Side-chain replacements in a minibinder against a Campylobacterota mRNA interferase

The binding site on this mRNA interferase from Campylobacterota mixes aliphatic, aromatic and sulfur-containing side chains with amides, hydroxyls and charges of both signs. A binder has to cover the nonpolar surface while compensating the polar groups for any water it displaces.

Target sequence, possibly one domain of the protein: MHFNIYWANLSPVVGREQAGHRPVLVISNDIENQMDIVTVIPVTSRKTGRKVYPNEVLFTLNGKEAILLCHQVRTISKQRLDKKISLLDPKLQQKVIDVLCMRFM

Starting minibinder, 93 residues: SRRERRRRLARPLFEYLESIVEELDDETGRRLFRRARQGKREAWEKLFRFLMRRAQERGNREIFLAVLTFYLIIIASSSLFFEALRRFLERNS

In silico complex, binder last:
Amino acid sequence: MHFNIYWANLSPVVGREQAGHRPVLVISNDIENQMDIVTVIPVTSRKTGRKVYPNEVLFTLNGKEAILLCHQVRTISKQRLDKKISLLDPKLQQKVIDVLCMRFM
Amino acid sequence: SRRERRRRLARPLFEYLESIVEELDDETGRRLFRRARQGKREAWEKLFRFLMRRAQERGNREIFLAVLTFYLIIIASSSLFFEALRRFLERNS
Repeated sequence: MHFNIYWANLSPVVGREQAGHRPVLVISNDIENQMDIVTVIPVTSRKTGRKVYPNEVLFTLNGKEAILLCHQVRTISKQRLDKKISLLDPKLQQKVIDVLCMRFM
Repeated sequence: SRRERRRRLARPLFEYLESIVEELDDETGRRLFRRARQGKREAWEKLFRFLMRRAQERGNREIFLAVLTFYLIIIASSSLFFEALRRFLERNS
């Protein structure tokens, strides 16, 4: 589960933010994931001309460019996770940690 | 019951957190952990900030991430804590 990308069903808890089936990166480890809650970073596709900001990480998902929105790290119910997609490249895992460290330190 | 299930899951998580405290620090972390176990919300926040800083100083990326995710998971289990977390992050951003 840790550093794997999953499909997730994201729906609003209060009001309507965004509904839909979209990829997320799980960053919580297996010990922490024993709770019914997991910590995730949402993924968005990179459209032509989309700037990648310092609080984001560019990567490739299924042959296409995608962006990890590290500033949108959040907890969700583990029941919202669906199919596993892939493991994030180990070099990018360190970059994600560095971006999170910069934000939370 | 849901209450009983949460208690069973919380014990291993506290033991894991205690092991992190022991690995990173011999005194300050232990003191903060004891205070946090007494149910003081602010003590949990202080403990997690200290542990993240210590893990970063030692270059221990795994422990840094574990403390961060543990912090987010535990705090998010309460809407009041989620609001406090948001305010805390705004102050430190």

All structures and outcomes here reflect a computational prediction of the interface, and none comes from an experiment. The binder meets the target mainly through helix 4, with further contacts from helices 1 and 3. Each design is built on and compared with the baseline, the best design up to that point. Residues belong to the binder unless identified as the target's.

(1) The first design has tyrosine in place of Arg61, a helix 4 residue that hydrogen-bonds to target Gln94 and rests against target Ile97. The modelled interface deteriorates sharply, and the starting design remains the baseline. The binder cannot be placed reliably. A rigid phenol may be a poor substitute for arginine's flexible stem and charged tip.

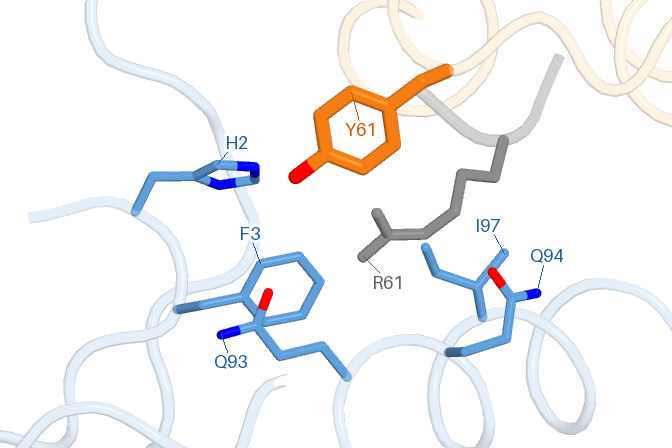
Tyrosine in place of Arg61, overlaid on the earlier pose near target Gln93, Gln94 and Ile97, with the old side chain gray, the new one orange and target residues blue. Only one of the repeated predictions is pictured each time, with dashes for its possible hydrogen bonds; the text counts only contacts that most of the models share.

(2) Helix 4 receives leucine in place of Phe64 and valine in place of Thr69. Phe64 covers target Leu100 and Cys101, while Thr69 touches target Ile27, Ser28 and Thr39 and hydrogen-bonds to target Glu32. The modelled interface deteriorates, and neither replacement is kept. No dependable binding geometry emerges, and the lost ring, the lost hydroxyl or both could be responsible.

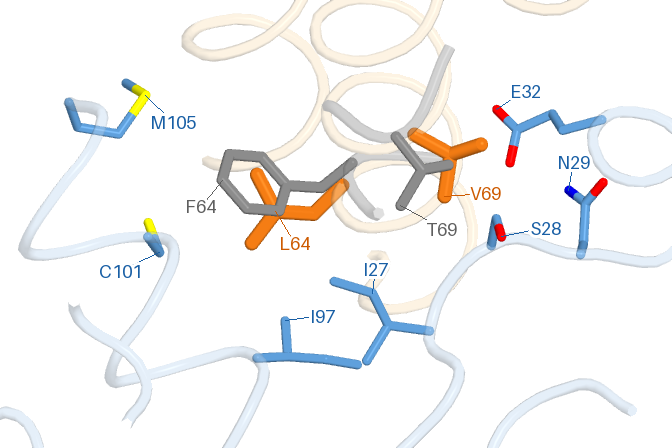
Leucine in place of Phe64 and valine in place of Thr69, overlaid on the earlier pose near target Ile27, Glu32 and Cys101.

(3) This design combines glutamate in place of Leu13, which contacts target Ile31 and Met35 from helix 1, with leucine in place of Arg61, the partner of target Gln94 and Ile97. A large deterioration of the modelled interface leaves the baseline unchanged. The binder's position is uncertain. Adding charge beside nonpolar residues and removing a hydrogen-bond donor are both plausible costs.

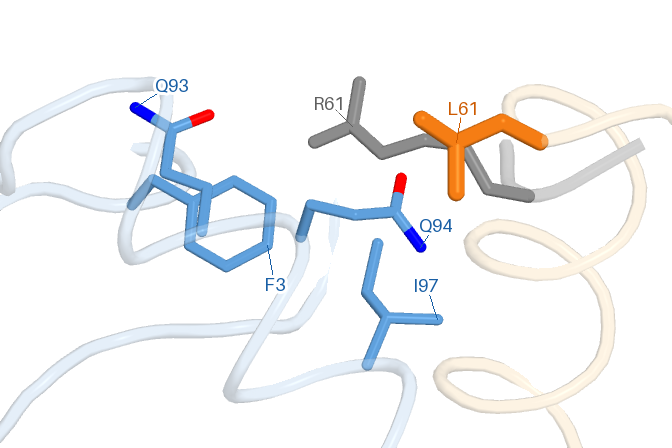
Leucine in place of Arg61, overlaid on the earlier pose near target Gln94 and Ile97.

(4) Histidine in place of Pro12 on helix 1 accompanies alanine in place of Gln56 on helix 3. Pro12 only grazes target Gln34, whereas Gln56 lies against target Cys101 and Met105. The modelled interface improves, and both replacements enter the baseline. Ala56 still touches target Met105, and His12 has no consistent partner. These contacts do not explain the gain, although removing proline may steady helix 1.

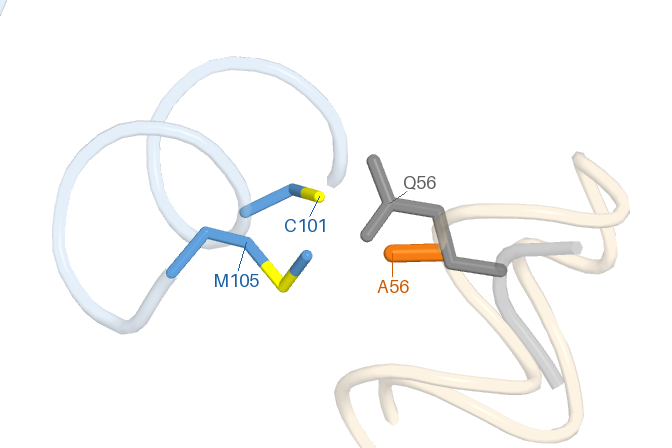
Alanine in place of Gln56, beside target Cys101 and Met105.

(5) Alanine in place of Arg61 is paired with leucine in place of Phe64. Arg61 now forms a salt bridge with target Asp98 and touches target Ile97, while Phe64 covers target Leu100 and Cys101. The modelled interface deteriorates, so the pair is dropped. The new contacts cannot be assigned with confidence, but both shorter side chains may cover this target helix less well.

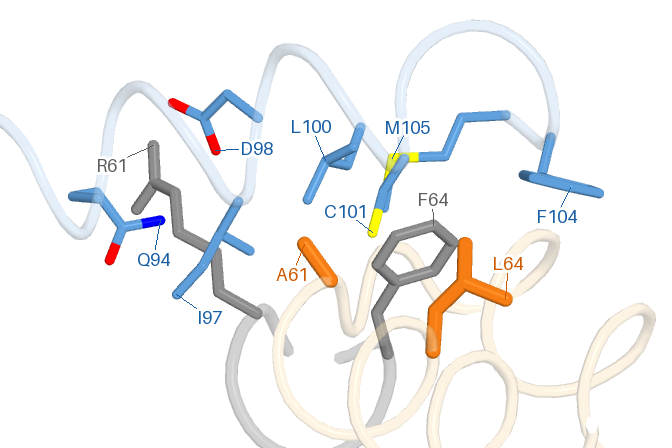
Alanine in place of Arg61 and leucine in place of Phe64, near target Ile97, Asp98, Leu100 and Cys101.

(6) The sole replacement is asparagine in place of Leu9, which meets target Gln34 and Met35 from helix 1. The modelled interface is essentially unchanged, and the baseline keeps leucine. Asn9 touches only target Met35. Elsewhere, Leu72 gains target Val73 and Ile73 loses target Met35. Position 9 apparently does not require a hydrophobic side chain.

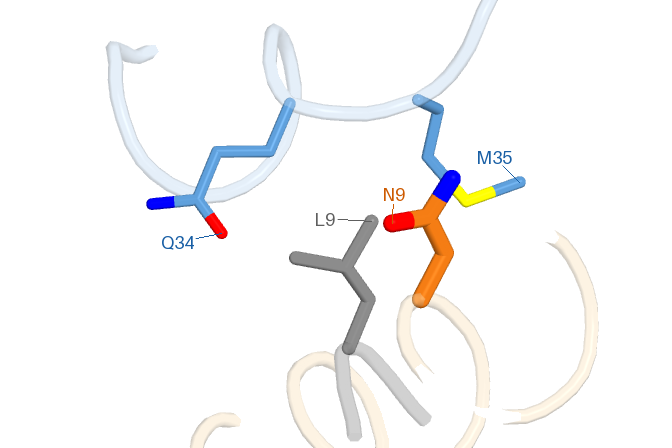
Asparagine in place of Leu9, beside target Gln34 and Met35.

(7) This design has phenylalanine in place of both Arg5, which brushes target Gln34 from helix 1, and Leu68, which contacts target Leu100 and Phe104 from helix 4. The modelled interface holds level, and neither is adopted. Phe5 remains marginal, while Phe68 keeps leucine's partners and adds target Val73. Met52 and Phe64 reach target Phe104, but Ala56 leaves target Met105. There seems to be room for a ring at position 68, without evident benefit.

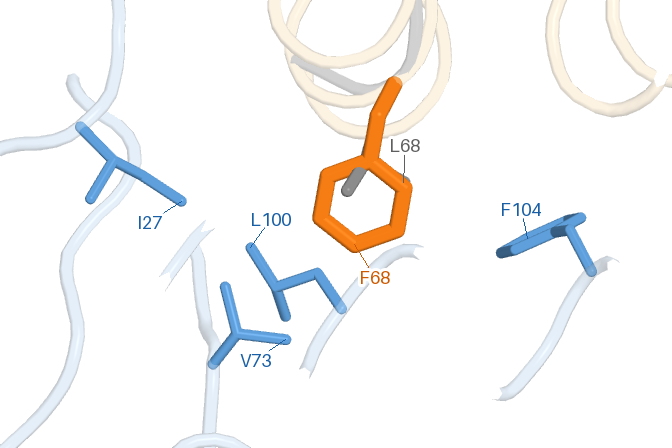
Phenylalanine in place of Leu68, among target Val73, Leu100 and Phe104.

(8) Helix 4 takes leucine in place of Ile73 and glutamate in place of Ala76. Ile73 lies against target Glu32 and Met35, and Ala76 against target Thr75. The modelled interface improves greatly, making this the baseline. The binder shifts, with Leu73 on target Thr75 and Glu76 in a salt bridge with target Arg103. His12 reaches target Met35, Met52 meets target Phe104, and Thr69 hydrogen-bonds to target Thr39, while the losses include Arg61's bridge to target Asp98. The new charge pair may favor this seating, but its effect cannot be separated from that of Leu73.

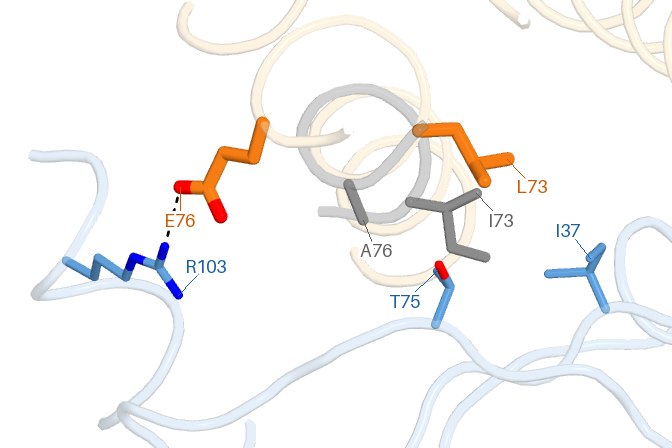
Leucine in place of Ile73 and glutamate in place of Ala76, near target Ile37, Thr75 and Arg103, with the old binder overlaid on the new pose.

(9) Lysine in place of Glu62 comes with tyrosine in place of Phe64. Glu62, also on helix 4, has a backbone hydrogen bond with target Asn29, and Phe64 contacts target Ile97, Leu100 and Cys101. The modelled interface deteriorates severely, and both are discarded. The prediction settles on no clear arrangement. Charge reversal could be costly, as could a hydroxyl pushed into nonpolar surroundings.

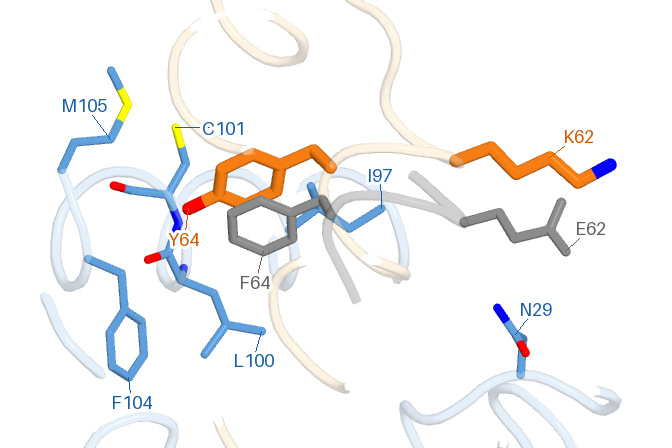
Lysine in place of Glu62 and tyrosine in place of Phe64, near target Asn29, Ile97, Leu100 and Cys101.

(10) Helix 1 carries asparagine in place of Leu9, which touches target Met35, and arginine in place of Tyr16, which touches target Ile31. The modelled interface improves, and both are carried forward. Each retains its partner, Asn9 adds a hydrogen bond to the backbone of target Met35, and Phe81 also reaches that methionine. Since Asn9 alone makes little difference in design 6, the gain may depend on Arg16, the shifted seating or a combination.

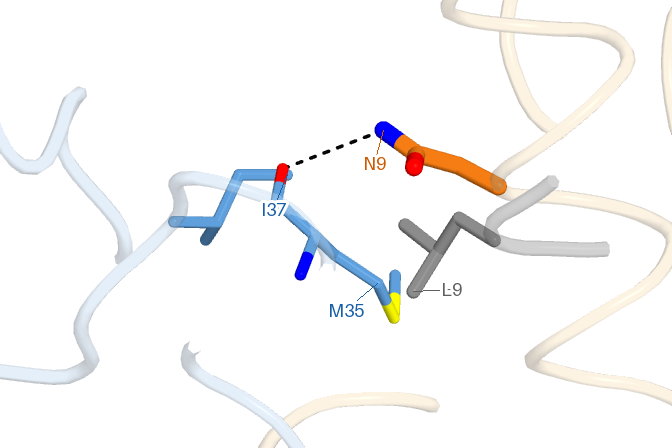
Asparagine in place of Leu9, near target Met35 and Ile37.

(11) This design has tyrosine in place of His12 and histidine in place of Arg61. His12 touches target Met35 and hydrogen-bonds to the backbone of target Ile31, while Arg61 hydrogen-bonds to target Gln93 and Gln94 and lies along target Ile97. With the modelled interface about the same, the baseline stands. Tyr12 keeps only target Met35. His61 retains target Ile97 and the bond to target Gln94, suggesting that it can do part of arginine's job.

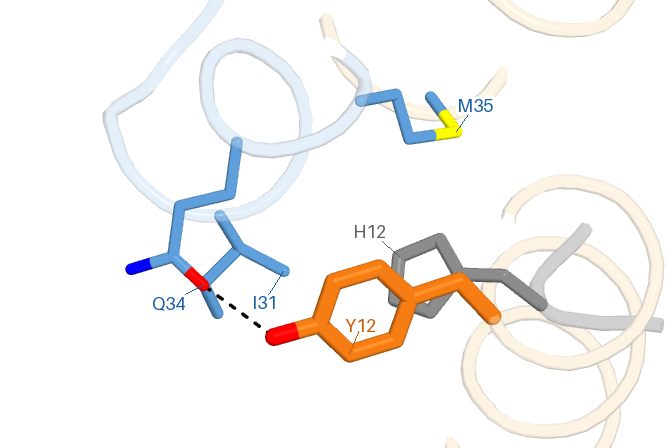
Tyrosine in place of His12, near target Ile31, Gln34 and Met35.

(12) The replacement is glutamine in place of Leu72, a helix 4 residue lying across the target strand residues Val73, Arg74 and Thr75. The modelled interface improves, and Gln72 joins the baseline. It still touches target Val73 and now hydrogen-bonds to its backbone, probably satisfying a polar group that leucine can only cover. On helix 1, Asn9 moves its hydrogen bond from target Met35 to target Asp36, Arg5 meets that aspartate, and His12 settles against target Ile31.

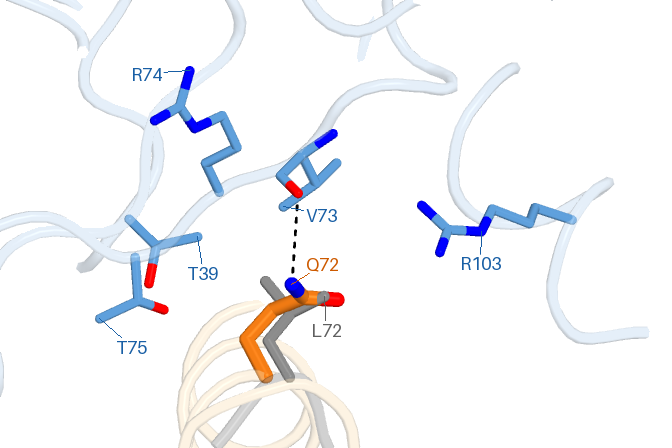
Glutamine in place of Leu72, beside target Val73, Arg74 and Thr75.

(13) Isoleucine in place of Phe64 alters the side chain covering target Leu100 and Cys101. The modelled interface deteriorates, so phenylalanine stays. Ile64 touches target Ile97 and Cys101 but misses target Leu100, and Ala56 loses target Cys101. The shorter, branched side chain seems unable to span the same surface as the ring.

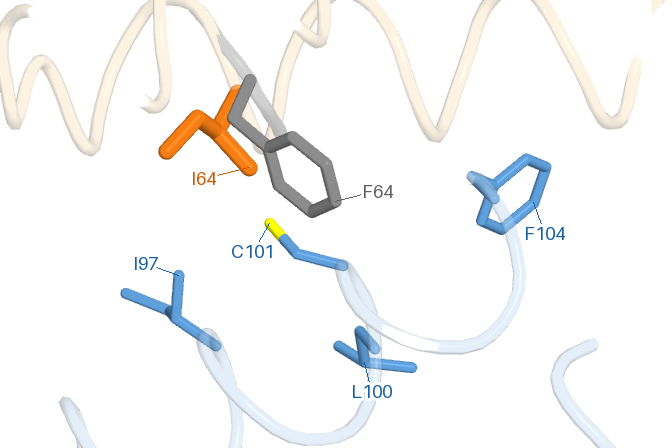
Isoleucine in place of Phe64, near target Ile97, Leu100 and Cys101.

(14) Two starting residues return, with leucine in place of Asn9 and proline in place of His12. Asn9 touches target Met35 and hydrogen-bonds to target Asp36, while His12 contacts target Ile31 and Met35 and hydrogen-bonds to target Glu32. The modelled interface deteriorates greatly, and the baseline is retained. Leu9 keeps only target Met35, Pro12 has no lasting contact, and Arg16 loses target Ile31 and its salt bridge with target Glu32. Lost hydrogen bonds and distortion by proline may together loosen helix 1.

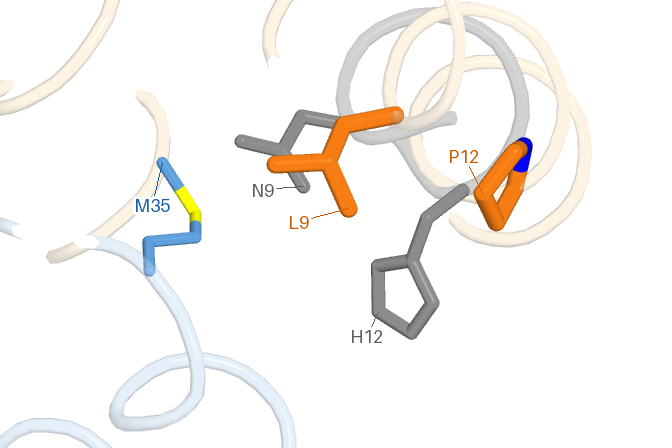
Leucine in place of Asn9 and proline in place of His12, near target Met35, with the old binder overlaid on the new pose.

(15) Phenylalanine in place of Arg5, now salt-bridged to target Asp36, accompanies isoleucine in place of Phe64, the partner of target Leu100 and Cys101. The modelled interface deteriorates, and neither is kept. Phe5 lies against target Asp36 and Ile37 without a charge pair, Asn9 loses its bond to that aspartate, and Ile64 again misses target Leu100. Ile64 is unfavorable by itself, so the effect of Phe5 is unclear.

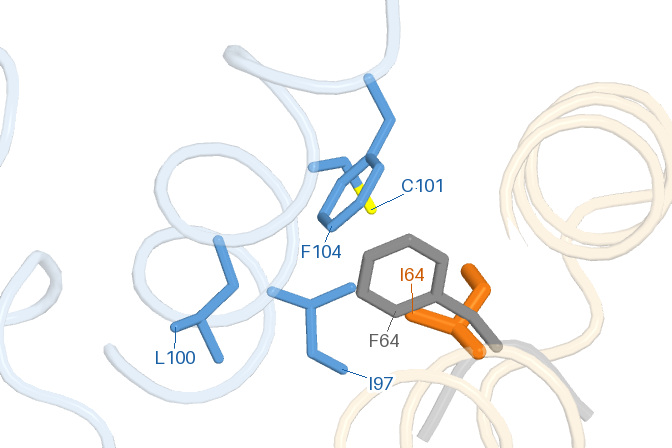
Isoleucine in place of Phe64, with target Ile97, Leu100, Cys101 and Phe104.

(16) This design has only leucine in place of Phe64, opposite target Leu100 and Cys101. The deterioration of the modelled interface is large, and the baseline keeps Phe64. Leu64 touches only target Cys101, while Asn9 and His12 lose their hydrogen bonds to target Asp36 and Glu32, respectively. Hydrophobicity alone appears insufficient here, and the ring may help seat the whole binder.

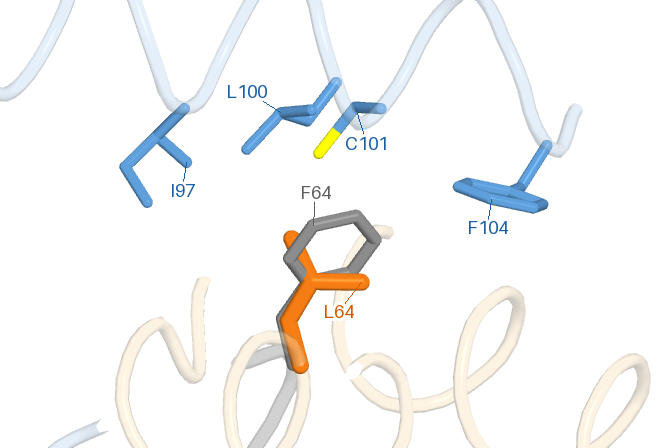
Leucine in place of Phe64, near target Leu100, Cys101 and Phe104.

(17) Helix 4 receives arginine in place of Leu65 and phenylalanine in place of Tyr71. Leu65 nestles among target Phe3, Ile27 and Ile97, and Tyr71 touches target Phe104. The modelled interface deteriorates sharply, and both are dropped. No trustworthy placement is obtained. Burying a charge in the nonpolar cluster is the likelier cause, although the lost hydroxyl is not tested separately.

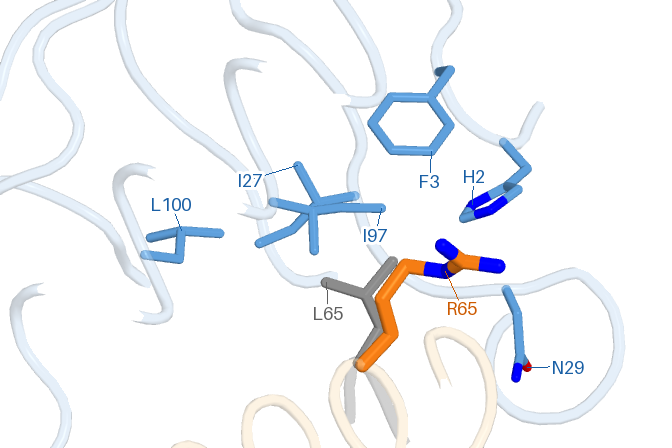
Arginine in place of Leu65, among target Phe3, Ile27 and Ile97.

(18) Alanine in place of Glu18, a helix 1 residue without a regular target partner, comes with phenylalanine in place of Leu73, which contacts target Ile37 and Thr75. The modelled interface deteriorates, leaving the baseline as it is. Phe73 keeps only target Ile37, Glu76 takes up target Thr75, and Glu62 loses its backbone hydrogen bond with target Asn29. The bulkier ring may nudge helix 4, though an indirect effect of Ala18 remains possible.

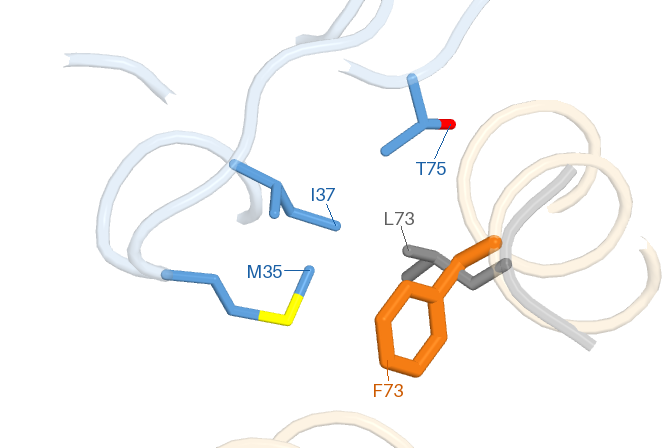
Phenylalanine in place of Leu73, near target Met35, Ile37 and Thr75.

The best design overall is design 12, whose modelled interface is confidently predicted and greatly improved over the start. It carries Asn9, His12, Arg16, Ala56, Gln72, Leu73 and Glu76, accumulated through designs 4, 8, 10 and 12.

Final sequence: SRRERRRRNARHLFERLESIVEELDDETGRRLFRRARQGKREAWEKLFRFLMRRAAERGNREIFLAVLTFYQLIIESSSLFFEALRRFLERNS

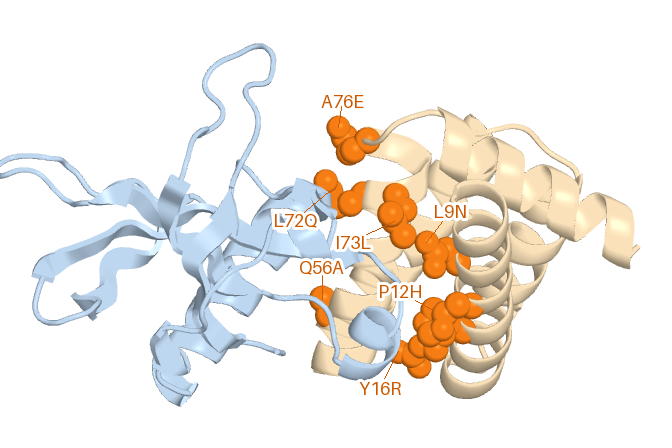
The whole final complex, with the target pale blue, the binder pale orange and side chains that differ from the start as orange spheres.

The predictions favor a nonpolar core on helix 4, with Phe64 over target Leu100 and Cys101, Leu65 among target Phe3, Ile27 and Ile97, and Leu68 and Tyr71 against target Phe104. Met52 and Ala56 extend this surface from helix 3. The case for phenylalanine at position 64 is the strongest, because isoleucine and leucine are each unfavorable alone.

Around that core, they favor matched polar groups: Arg61 or possibly histidine near target Gln93 and Gln94, Thr69 at target Thr39, and Gln72 at the backbone of target Val73. Leu73 and Glu76, near target Thr75 and Arg103, are supported as a pair. On helix 1, hydrogen-bond donors and positive charges suit the target's acids, with Arg5 and Asn9 at target Asp36, and His12 and Arg16 at target Glu32.

The clearest choices to avoid for predicted binding are leucine or isoleucine at position 64 and tyrosine at 61. On the weaker evidence of paired replacements, the predictions also disfavor proline at 12, charge at 13 or 65, nonpolar residues at 61 or 69, lysine at 62, tyrosine at 64 and phenylalanine at 73.